# Side-chain edits in a minibinder against a bacterial DUF2017 protein

A helical tryptophan, flanked by phenylalanine, histidine and glutamate, marks the site addressed on the target, a bacterial DUF2017 domain-containing protein. The binder is a 75-residue helical miniprotein. All structures and binding effects described here come from computed models of the complex, not from measurement.

Target sequence: MRIETGPTGGRDFEFAAPEAALLRQALETTLLAYQTPPVELDPMVGNVWYRQAGLREAGIRGEDAFHWVEGLHEVRLERERLGRRWMKTLPLVGQAGRWFLPKEEVEAFVATLNDHRLRRAAEFDLGEGDLEVRAMEKSKGDKRVALVEIHFLAWMIELILQE

Starting binder: METVKQQAKKVLRDQINEAFENADNGGGTLDELIKLFAALNAVKKMPEDVNSEEAEKAVESGDPEAIVKAAEKAL

Here is the predicted structure of the unmutated complex.
């Protein structure tokens, strides 16, 4: 894919069809997970997205922990609203195309891509060693798909943040 | 001009773009993408000042395995 910063500070994307499909699938699954109440999420994902382990370490419990998690969930629900619009404007499945991301939405988009990477890593308990060449070559099934998603989105974020 | 690290990133990014384009033609893209992304990750860890003849030859070859070996050796 190619990504260029436009005169307004927005991003102009050029997708191959498989790249647009991979992004659409990543967004769809993560936006669905945004709609899921934090208490109903996979505990590994909930710990990463909502900092539940950090709250326990700081001794934050009860109503204070609930309001912290609720605040982080409201931020994700706002991204879910933006994400529904992103999904409507992306190239259709099986099509290459151009896509425009407004400057004011770049931070939310990058945060959504990172949340997907964190969710997939948490689902498979991935560490830095799992990102090494030998470990990735040995990966199979859904773990292998998750590793591709993690690296593809990291590549996209790097291109978005280049001047 | 460009460092060896920057040249390696460019070579691997071009190959990733080709792999995604070739996916429309029915290639084995998941295995190829794994190899290319893992190589790009290894190159990102290289020191910026690496300028060995071995690293230059690996980048010129365009072989992801050779690039990975050179990147790991530079650490």
């Amino acid at each position: 894919m190619r990504i260029e910063t436009g005169p307004t500070g927005g991003r102009d994307f050029e997708f191959a069809a498989p790249e647009a499909a991979l992004l659409r699938q990543a967004l769809e699954t993560t936006l669905l997970a945004y709609q899921t109440p934090p208490v109903e999420l996979d505990p590994m994902v909930g710990n990463v997205w909502y900092r539940q382990a950090g709250l326990r370490e700081a001794g934050i419990r009860g109503e204070d922990a609930f309001h912290w998690v609720e605040g982080l969930h409201e931020v994700r629900l706002e991204r879910e609203r933006l994400g529904r619009r992103w999904m409507k404007t992306l190239p259709l499945v099986g099509q290459a195309g151009r896509w425009f991301l407004p400057k004011e939405e770049v931070e939310a988009f990058v945060a959504t891509l990172n949340d997907h990477r964190l969710r997939r890593a948490a689902e498979f308990d991935l560490g830095e060693g799992d990102l090494e060449v030998r470990a990735m070559e040995k990966s199979k099934g859904d773990k292998r798909v998750a590793l591709v998603e993690i690296h593809f989105l990291a590549w996209m974020i790097e291109l978005i943040l280049q001047e | 001009m460009e460092t060896v690290k920057q040249q390696a990133k460019k070579v691997l990014r071009d190959q990733i773009n080709e792999a995604f384009e070739n996916a429309d033609n029915g290639g084995g893209t998941l295995d190829e993408l794994i190899k290319l992304f893992a190589a790009l990750n290894a190159v990102k860890k290289m020191p910026e000042d690496v300028n060995s003849e071995e690293a230059e030859k690996a980048v010129e070859s365009g072989d992801p395995e050779a690039i990975v070996k050179a990147a790991e050796k530079a650490l």

In the starting model, binder helix 1 lays Ile16 against target Trp155, and Phe20 against target Pro18, Glu19, Leu22, Phe152 and Trp155. Binder helix 2 runs across target Val133, Met136, Val148 and His151 and also reaches the Phe152 and Trp155 rings. Binder Arg13 and Lys44 form salt bridges with target Glu158, while binder Asp31 pairs with target Arg144.

(1) Should A38S be made, recognition of the target is predicted to continue essentially unaltered. Binder Ala38, in helix 2, rests against target Val133 and Met136, and serine keeps both contacts, while binder Leu33 gains one with target Val148. The added hydroxyl appears small enough to fit but finds no hydrogen-bond partner on the target. The edit is not kept.

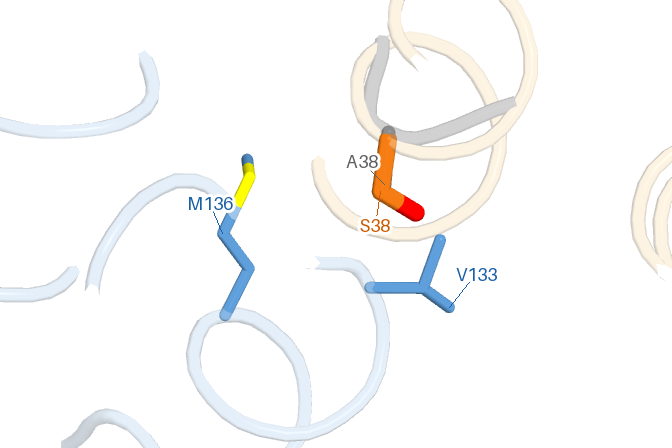
A38S with target Val133 and Met136, showing the old side chain in gray, the new one in orange and target residues in blue. Each close-up shows one of several predicted models, with close polar atoms joined by dashes; the discussion ignores those that don't recur across predictions.

(2) Here R13K is examined. Predicted binding is largely unaffected by it. Lysine reproduces the salt bridge that Arg13 makes from binder helix 1 to target Glu158, suggesting that either long, positively charged side chain can serve this carboxylate. The starting sequence remains the best design so far.

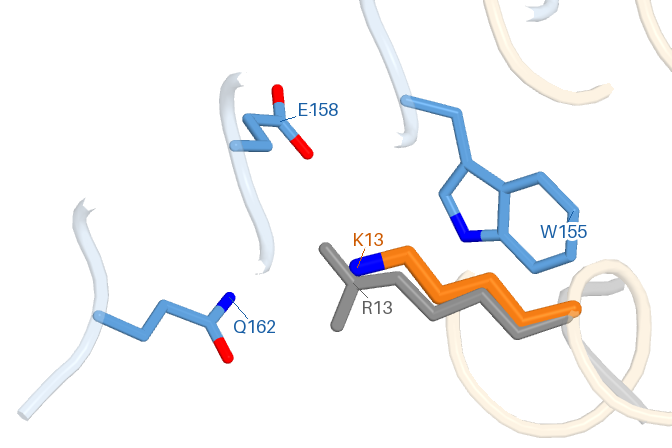
R13K with target Trp155, Glu158 and Gln162.

(3) With F20W in place, the binder is predicted to fall far short of the best design so far. The Phe20 ring bridges two target helices, one bearing Pro18, Glu19 and Leu22 and the other Phe152 and Trp155. The tryptophan variant cannot be placed reliably on the target, plausibly because its double ring is too large for that space. Phe20 stays.

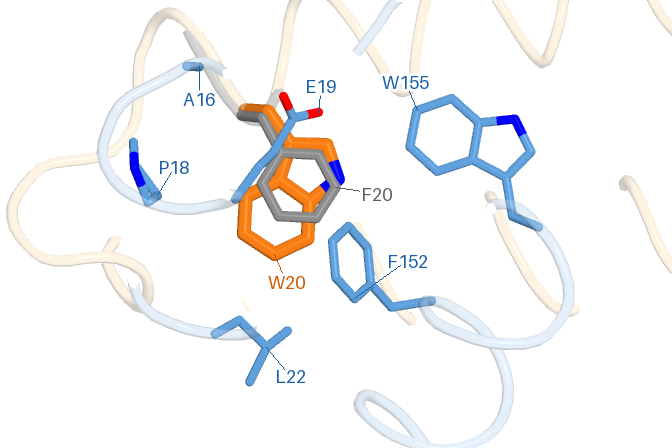
F20W with target Pro18, Glu19, Leu22, Phe152 and Trp155.

(4) Binding after F20M is computed to be weaker. Methionine is hydrophobic and flexible, yet this variant also lacks a dependable binding arrangement. Together with the tryptophan result, this suggests that the space between target Pro18 and Phe152 selects for the size and flat shape of a phenyl ring. The edit is dropped.

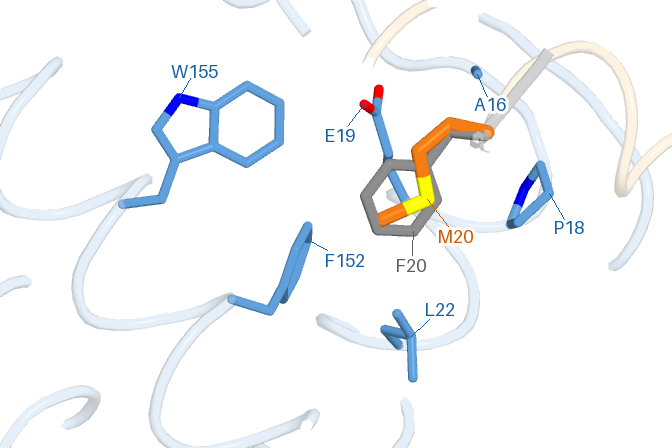
F20M with target Pro18, Glu19, Leu22, Phe152 and Trp155.

(5) Should F37D be made, recognition is expected to deteriorate sharply. Phe37, in binder helix 2, lies against the rings of target His151, Phe152 and Trp155, and with aspartate no trustworthy complex emerges. The edit removes a broad nonpolar surface and would probably bury a charge that is better solvated in water. Phe37 is retained.

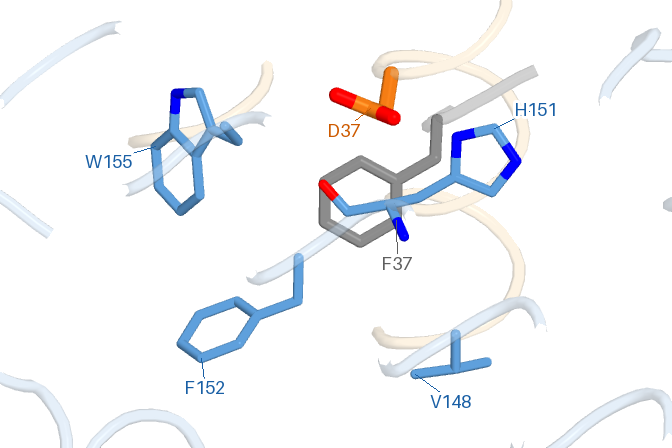
F37D with target Val148, His151, Phe152 and Trp155.

(6) Here the edit is D24N, and modelled binding is about the same. Asp24, in the loop after binder helix 1, touches target Pro18, as does the similarly shaped asparagine. This contact with a nonpolar ring seems indifferent to the negative charge. The edit is not carried forward.

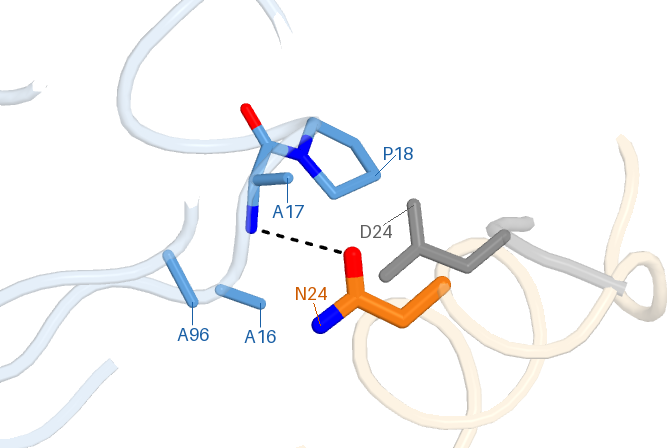
D24N with target Ala16, Ala17, Pro18 and Ala96.

(7) With F37M in place, the binder is predicted to underperform the best design so far by a wide margin. Its position on the target becomes uncertain even though the side chain stays nonpolar. Hydrophobicity alone therefore seems insufficient at binder position 37, where target His151, Phe152 and Trp155 probably favor a rigid aromatic partner. Phe37 stays.

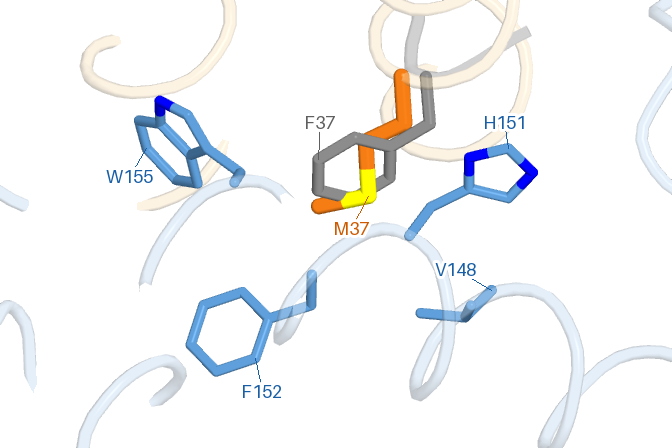
F37M with target Val148, His151, Phe152 and Trp155.

(8) Binding after N25D is predicted to be stronger. Neither asparagine nor aspartate at this binder loop position makes a lasting contact with the target, so the contacts do not explain the gain. An effect on loop conformation or overall charge is possible. The N25D variant becomes the best design so far.

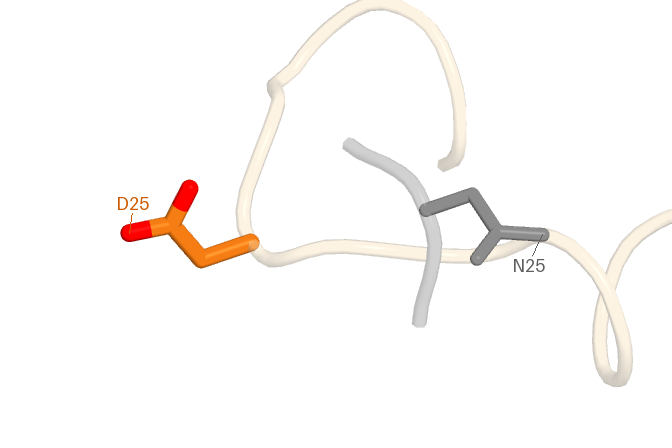
N25D, with the old binder laid onto the new pose and no target residue near enough to draw.

(9) Should I16P be made, predicted recognition deteriorates severely. Binder Ile16 leans on target Trp155 from within helix 1, whereas the proline variant has no well-defined placement. Proline lacks the backbone amide hydrogen that a helix needs, so it probably distorts the segment that also carries binder Asn17 and Phe20. The edit is discarded.

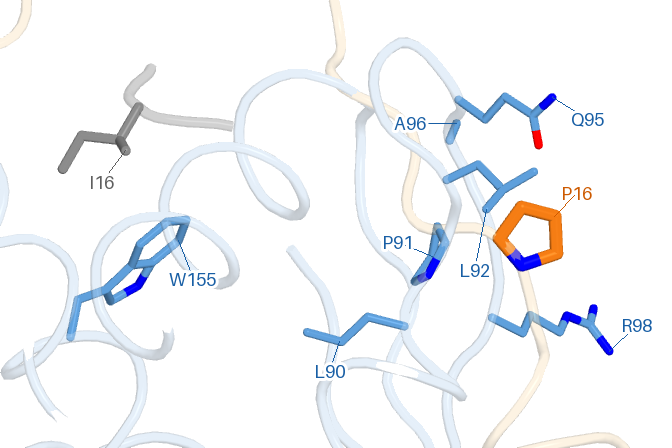
I16P, with the variant laid onto the earlier design's pose, and target residues including Leu92, Gln95 and Trp155.

(10) Here I16L is examined. Predicted binding is greatly enhanced by it. Leucine keeps the contact with target Trp155, and binder Asn41 goes from simply touching target His151 to hydrogen bonding with it. Leucine branches farther from the backbone than isoleucine and generally suits helices better, which may let the binder settle more closely against the site. I16L joins N25D in the best design so far.

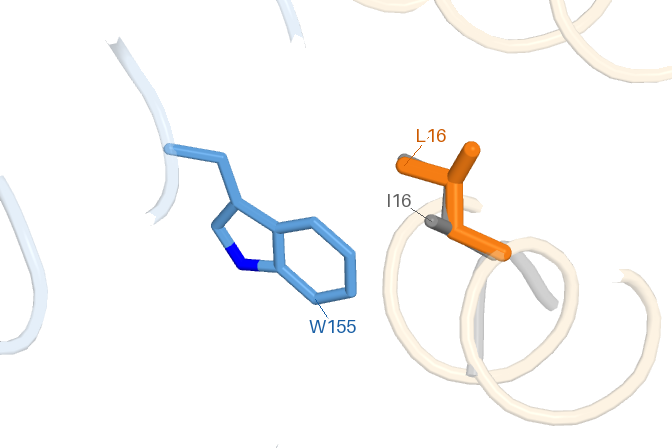
I16L with target Trp155.

(11) With I34V in place, the binder is expected to underperform the best design so far. Ile34, in binder helix 2, reaches target Met136, Arg144 and Val148, but the shorter valine misses Val148. Binder Phe20 also loses target Leu22, and the Asn41 hydrogen bond reverts to simple packing. A new salt bridge from binder Lys45 to target Glu132 apparently does not offset the looser fit. Ile34 is retained.

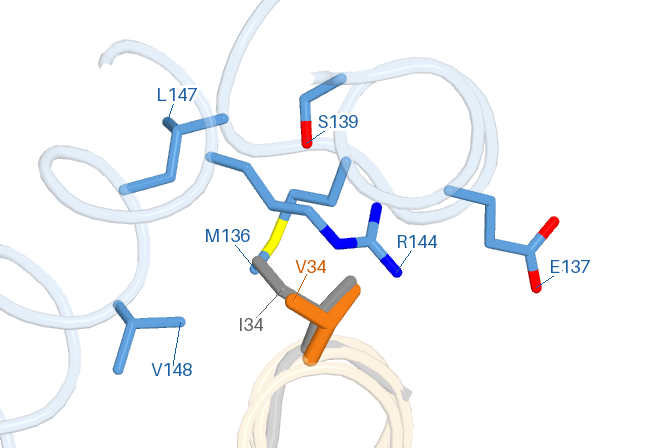
I34V with target Met136, Arg144, Leu147 and Val148.

(12) Binding after A38Y is computed to be much weaker. Tyrosine still meets target Val133 and Met136 and extends to Glu137. However, binder Phe20, Leu30 and Leu33 lose their respective contacts with target Leu22, Arg144 and Val148. Since serine is tolerated here, bulk is the likely problem, with the ring propping helix 2 away from the target. Ala38 stays.

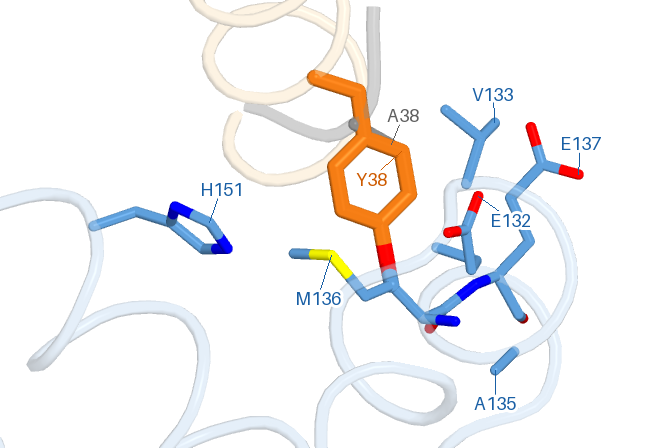
A38Y with target Val133, Met136, Glu137 and His151.

(13) Should L40R be made, recognition is predicted to deteriorate. Leu40, in binder helix 2, has no consistent target contact. Arginine reaches target Trp155 and forms a salt bridge with Glu158, but binder Arg13 loses its own bridge to that glutamate. The edit thus appears to trade one ion pair for another, perhaps at a cost to the binder's internal packing. It is not kept.

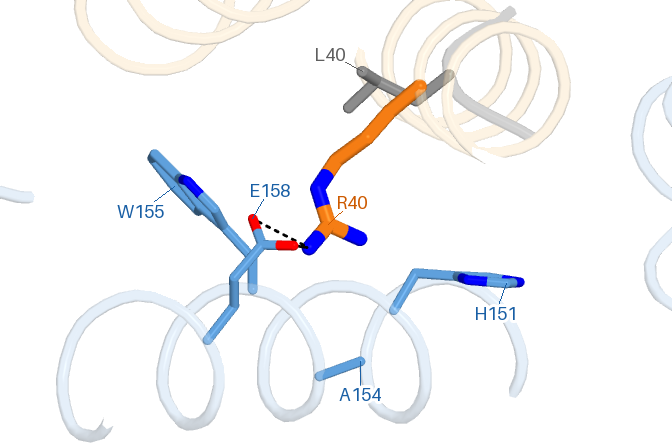
L40R with target His151, Ala154, Trp155 and Glu158.

(14) Here L16Y is examined, and modelled binding is greatly diminished. Tyrosine keeps target Trp155, adds contacts with Phe152 and Glu19, and hydrogen bonds to the latter. Meanwhile, binder Phe20 loses target Leu22 and Phe152, and binder Asn17 loses Trp155. The larger ring seems to make its contacts by displacing its neighbors. Leu16 is retained.

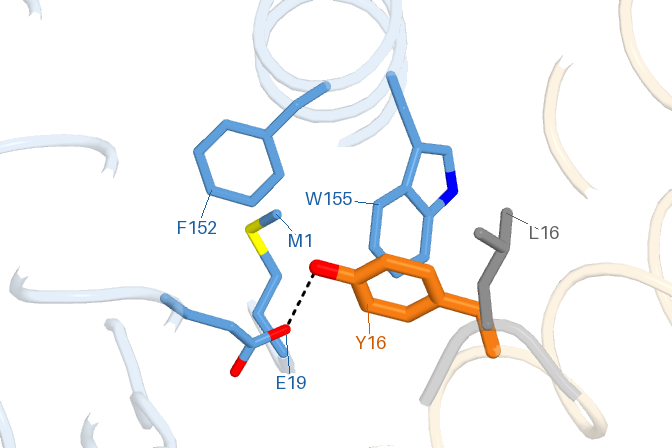
L16Y with target Met1, Glu19, Phe152 and Trp155.

(15) With A23S in place, the binder is predicted to trail the best design so far. The methyl group of binder loop residue Ala23 sits against target Pro18. Serine only grazes that ring, and binder Phe20 loses target Leu22. A polar hydroxyl is probably a poorer match for this small nonpolar patch. The edit is dropped.

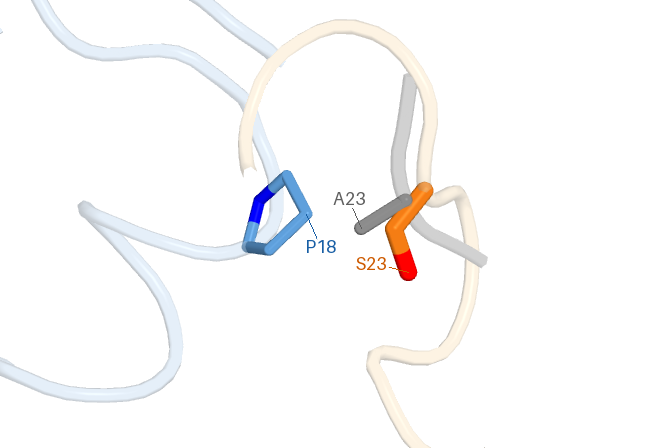
A23S with target Pro18.

(16) Binding after R13S is expected to be about the same. Serine gives up the salt bridge to target Glu158 but touches and hydrogen bonds to Trp155, while binder Lys9 takes over the glutamate. Binder Leu40 also gains contact with Trp155, and Asn41 trades its hydrogen bond to target His151 for packing. These changes appear to cancel, and Arg13 stays.

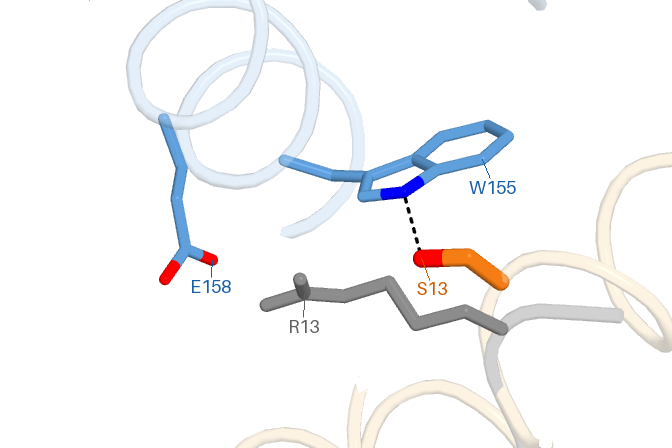
R13S with target Trp155 and Glu158.

(17) Should L33V be made, predicted recognition continues much as before. In the best design so far, Leu33 of binder helix 2 touches target Val148, and valine does likewise. Shortening this side chain costs no contact, which may explain why it is tolerated better than at position 34. The edit is not adopted.

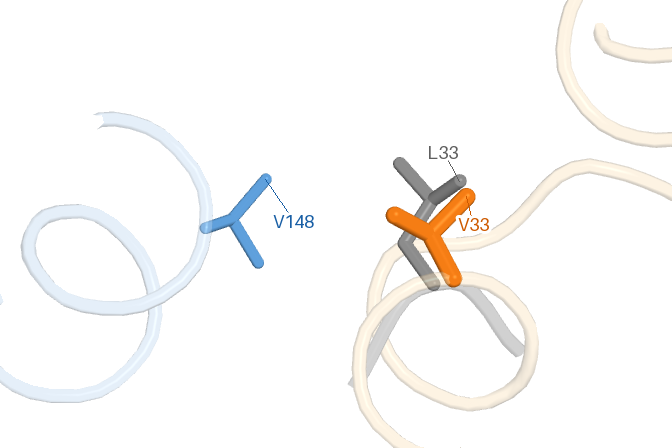
L33V with target Val148.

(18) Here T29L is examined. Predicted binding is enhanced by it. Thr29, at the start of binder helix 2, has no persistent target contact, whereas leucine reaches target Pro18 and binder Ala23 loses its contact there. The longer nonpolar side chain plausibly covers the proline ring better than the alanine methyl does. The edit is kept.

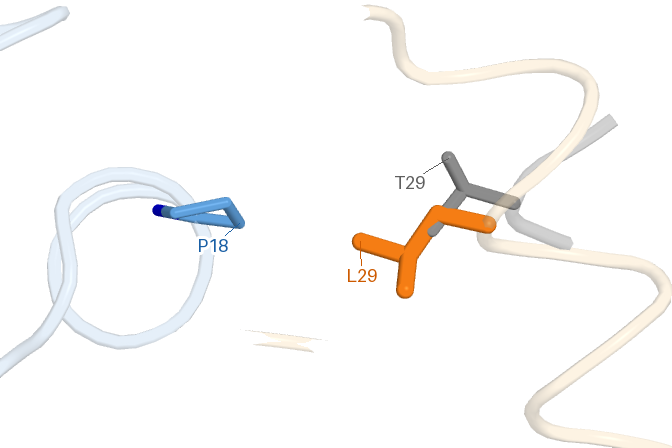
T29L with target Pro18.

The best design overall carries I16L, N25D and T29L. It is predicted to bind far better than the starting design, and its interface is modelled with confidence.

Final binder: METVKQQAKKVLRDQLNEAFENADDGGGLLDELIKLFAALNAVKKMPEDVNSEEAEKAVESGDPEAIVKAAEKAL

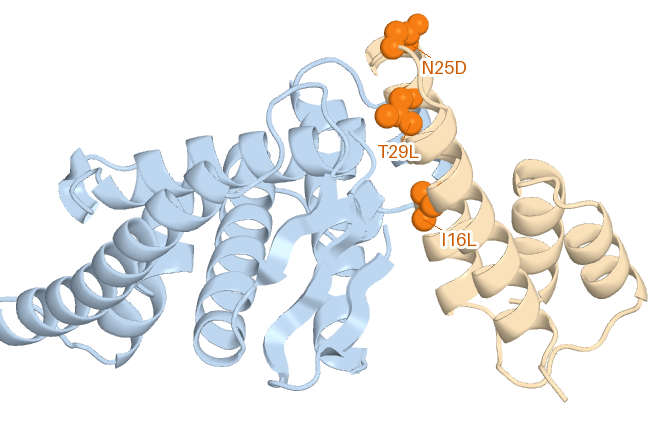
The whole final complex, with the target in pale blue, the binder in pale orange and side chains that differ from the start as orange spheres.

The predictions favor a closely fitted hydrophobic center on the binder. Phenylalanine is preferred at position 20, between target Pro18, Leu22, Phe152 and Trp155, and at position 37, against target His151 and Phe152. Leucine is the best residue tried at position 16, beside target Trp155. Position 34 benefits from the reach of isoleucine toward target Val148, and position 38 should stay small against target Val133 and Met136. Target Pro18 favors nonpolar cover, which binder Leu29 supplies.

The polar rim appears more permissive. Target Glu158 can be paired from binder position 13 by arginine or lysine, or by Lys9, with little predicted difference. Binder Asp31 and Glu72 pair with target Arg144 and Arg134, and binder Asn41 hydrogen bonds to target His151 and the Leu131 backbone, although no variant edits these positions. Aspartate is favored at binder position 25 without a steady target contact.

The predictions disfavor extra bulk at binder positions 16, 20 and 38, loss of either central phenyl ring, proline at 16, serine at 23, valine at 34 and arginine at 40. An added contact tends not to help when it displaces the packing of Phe20 or merely takes over an existing salt bridge.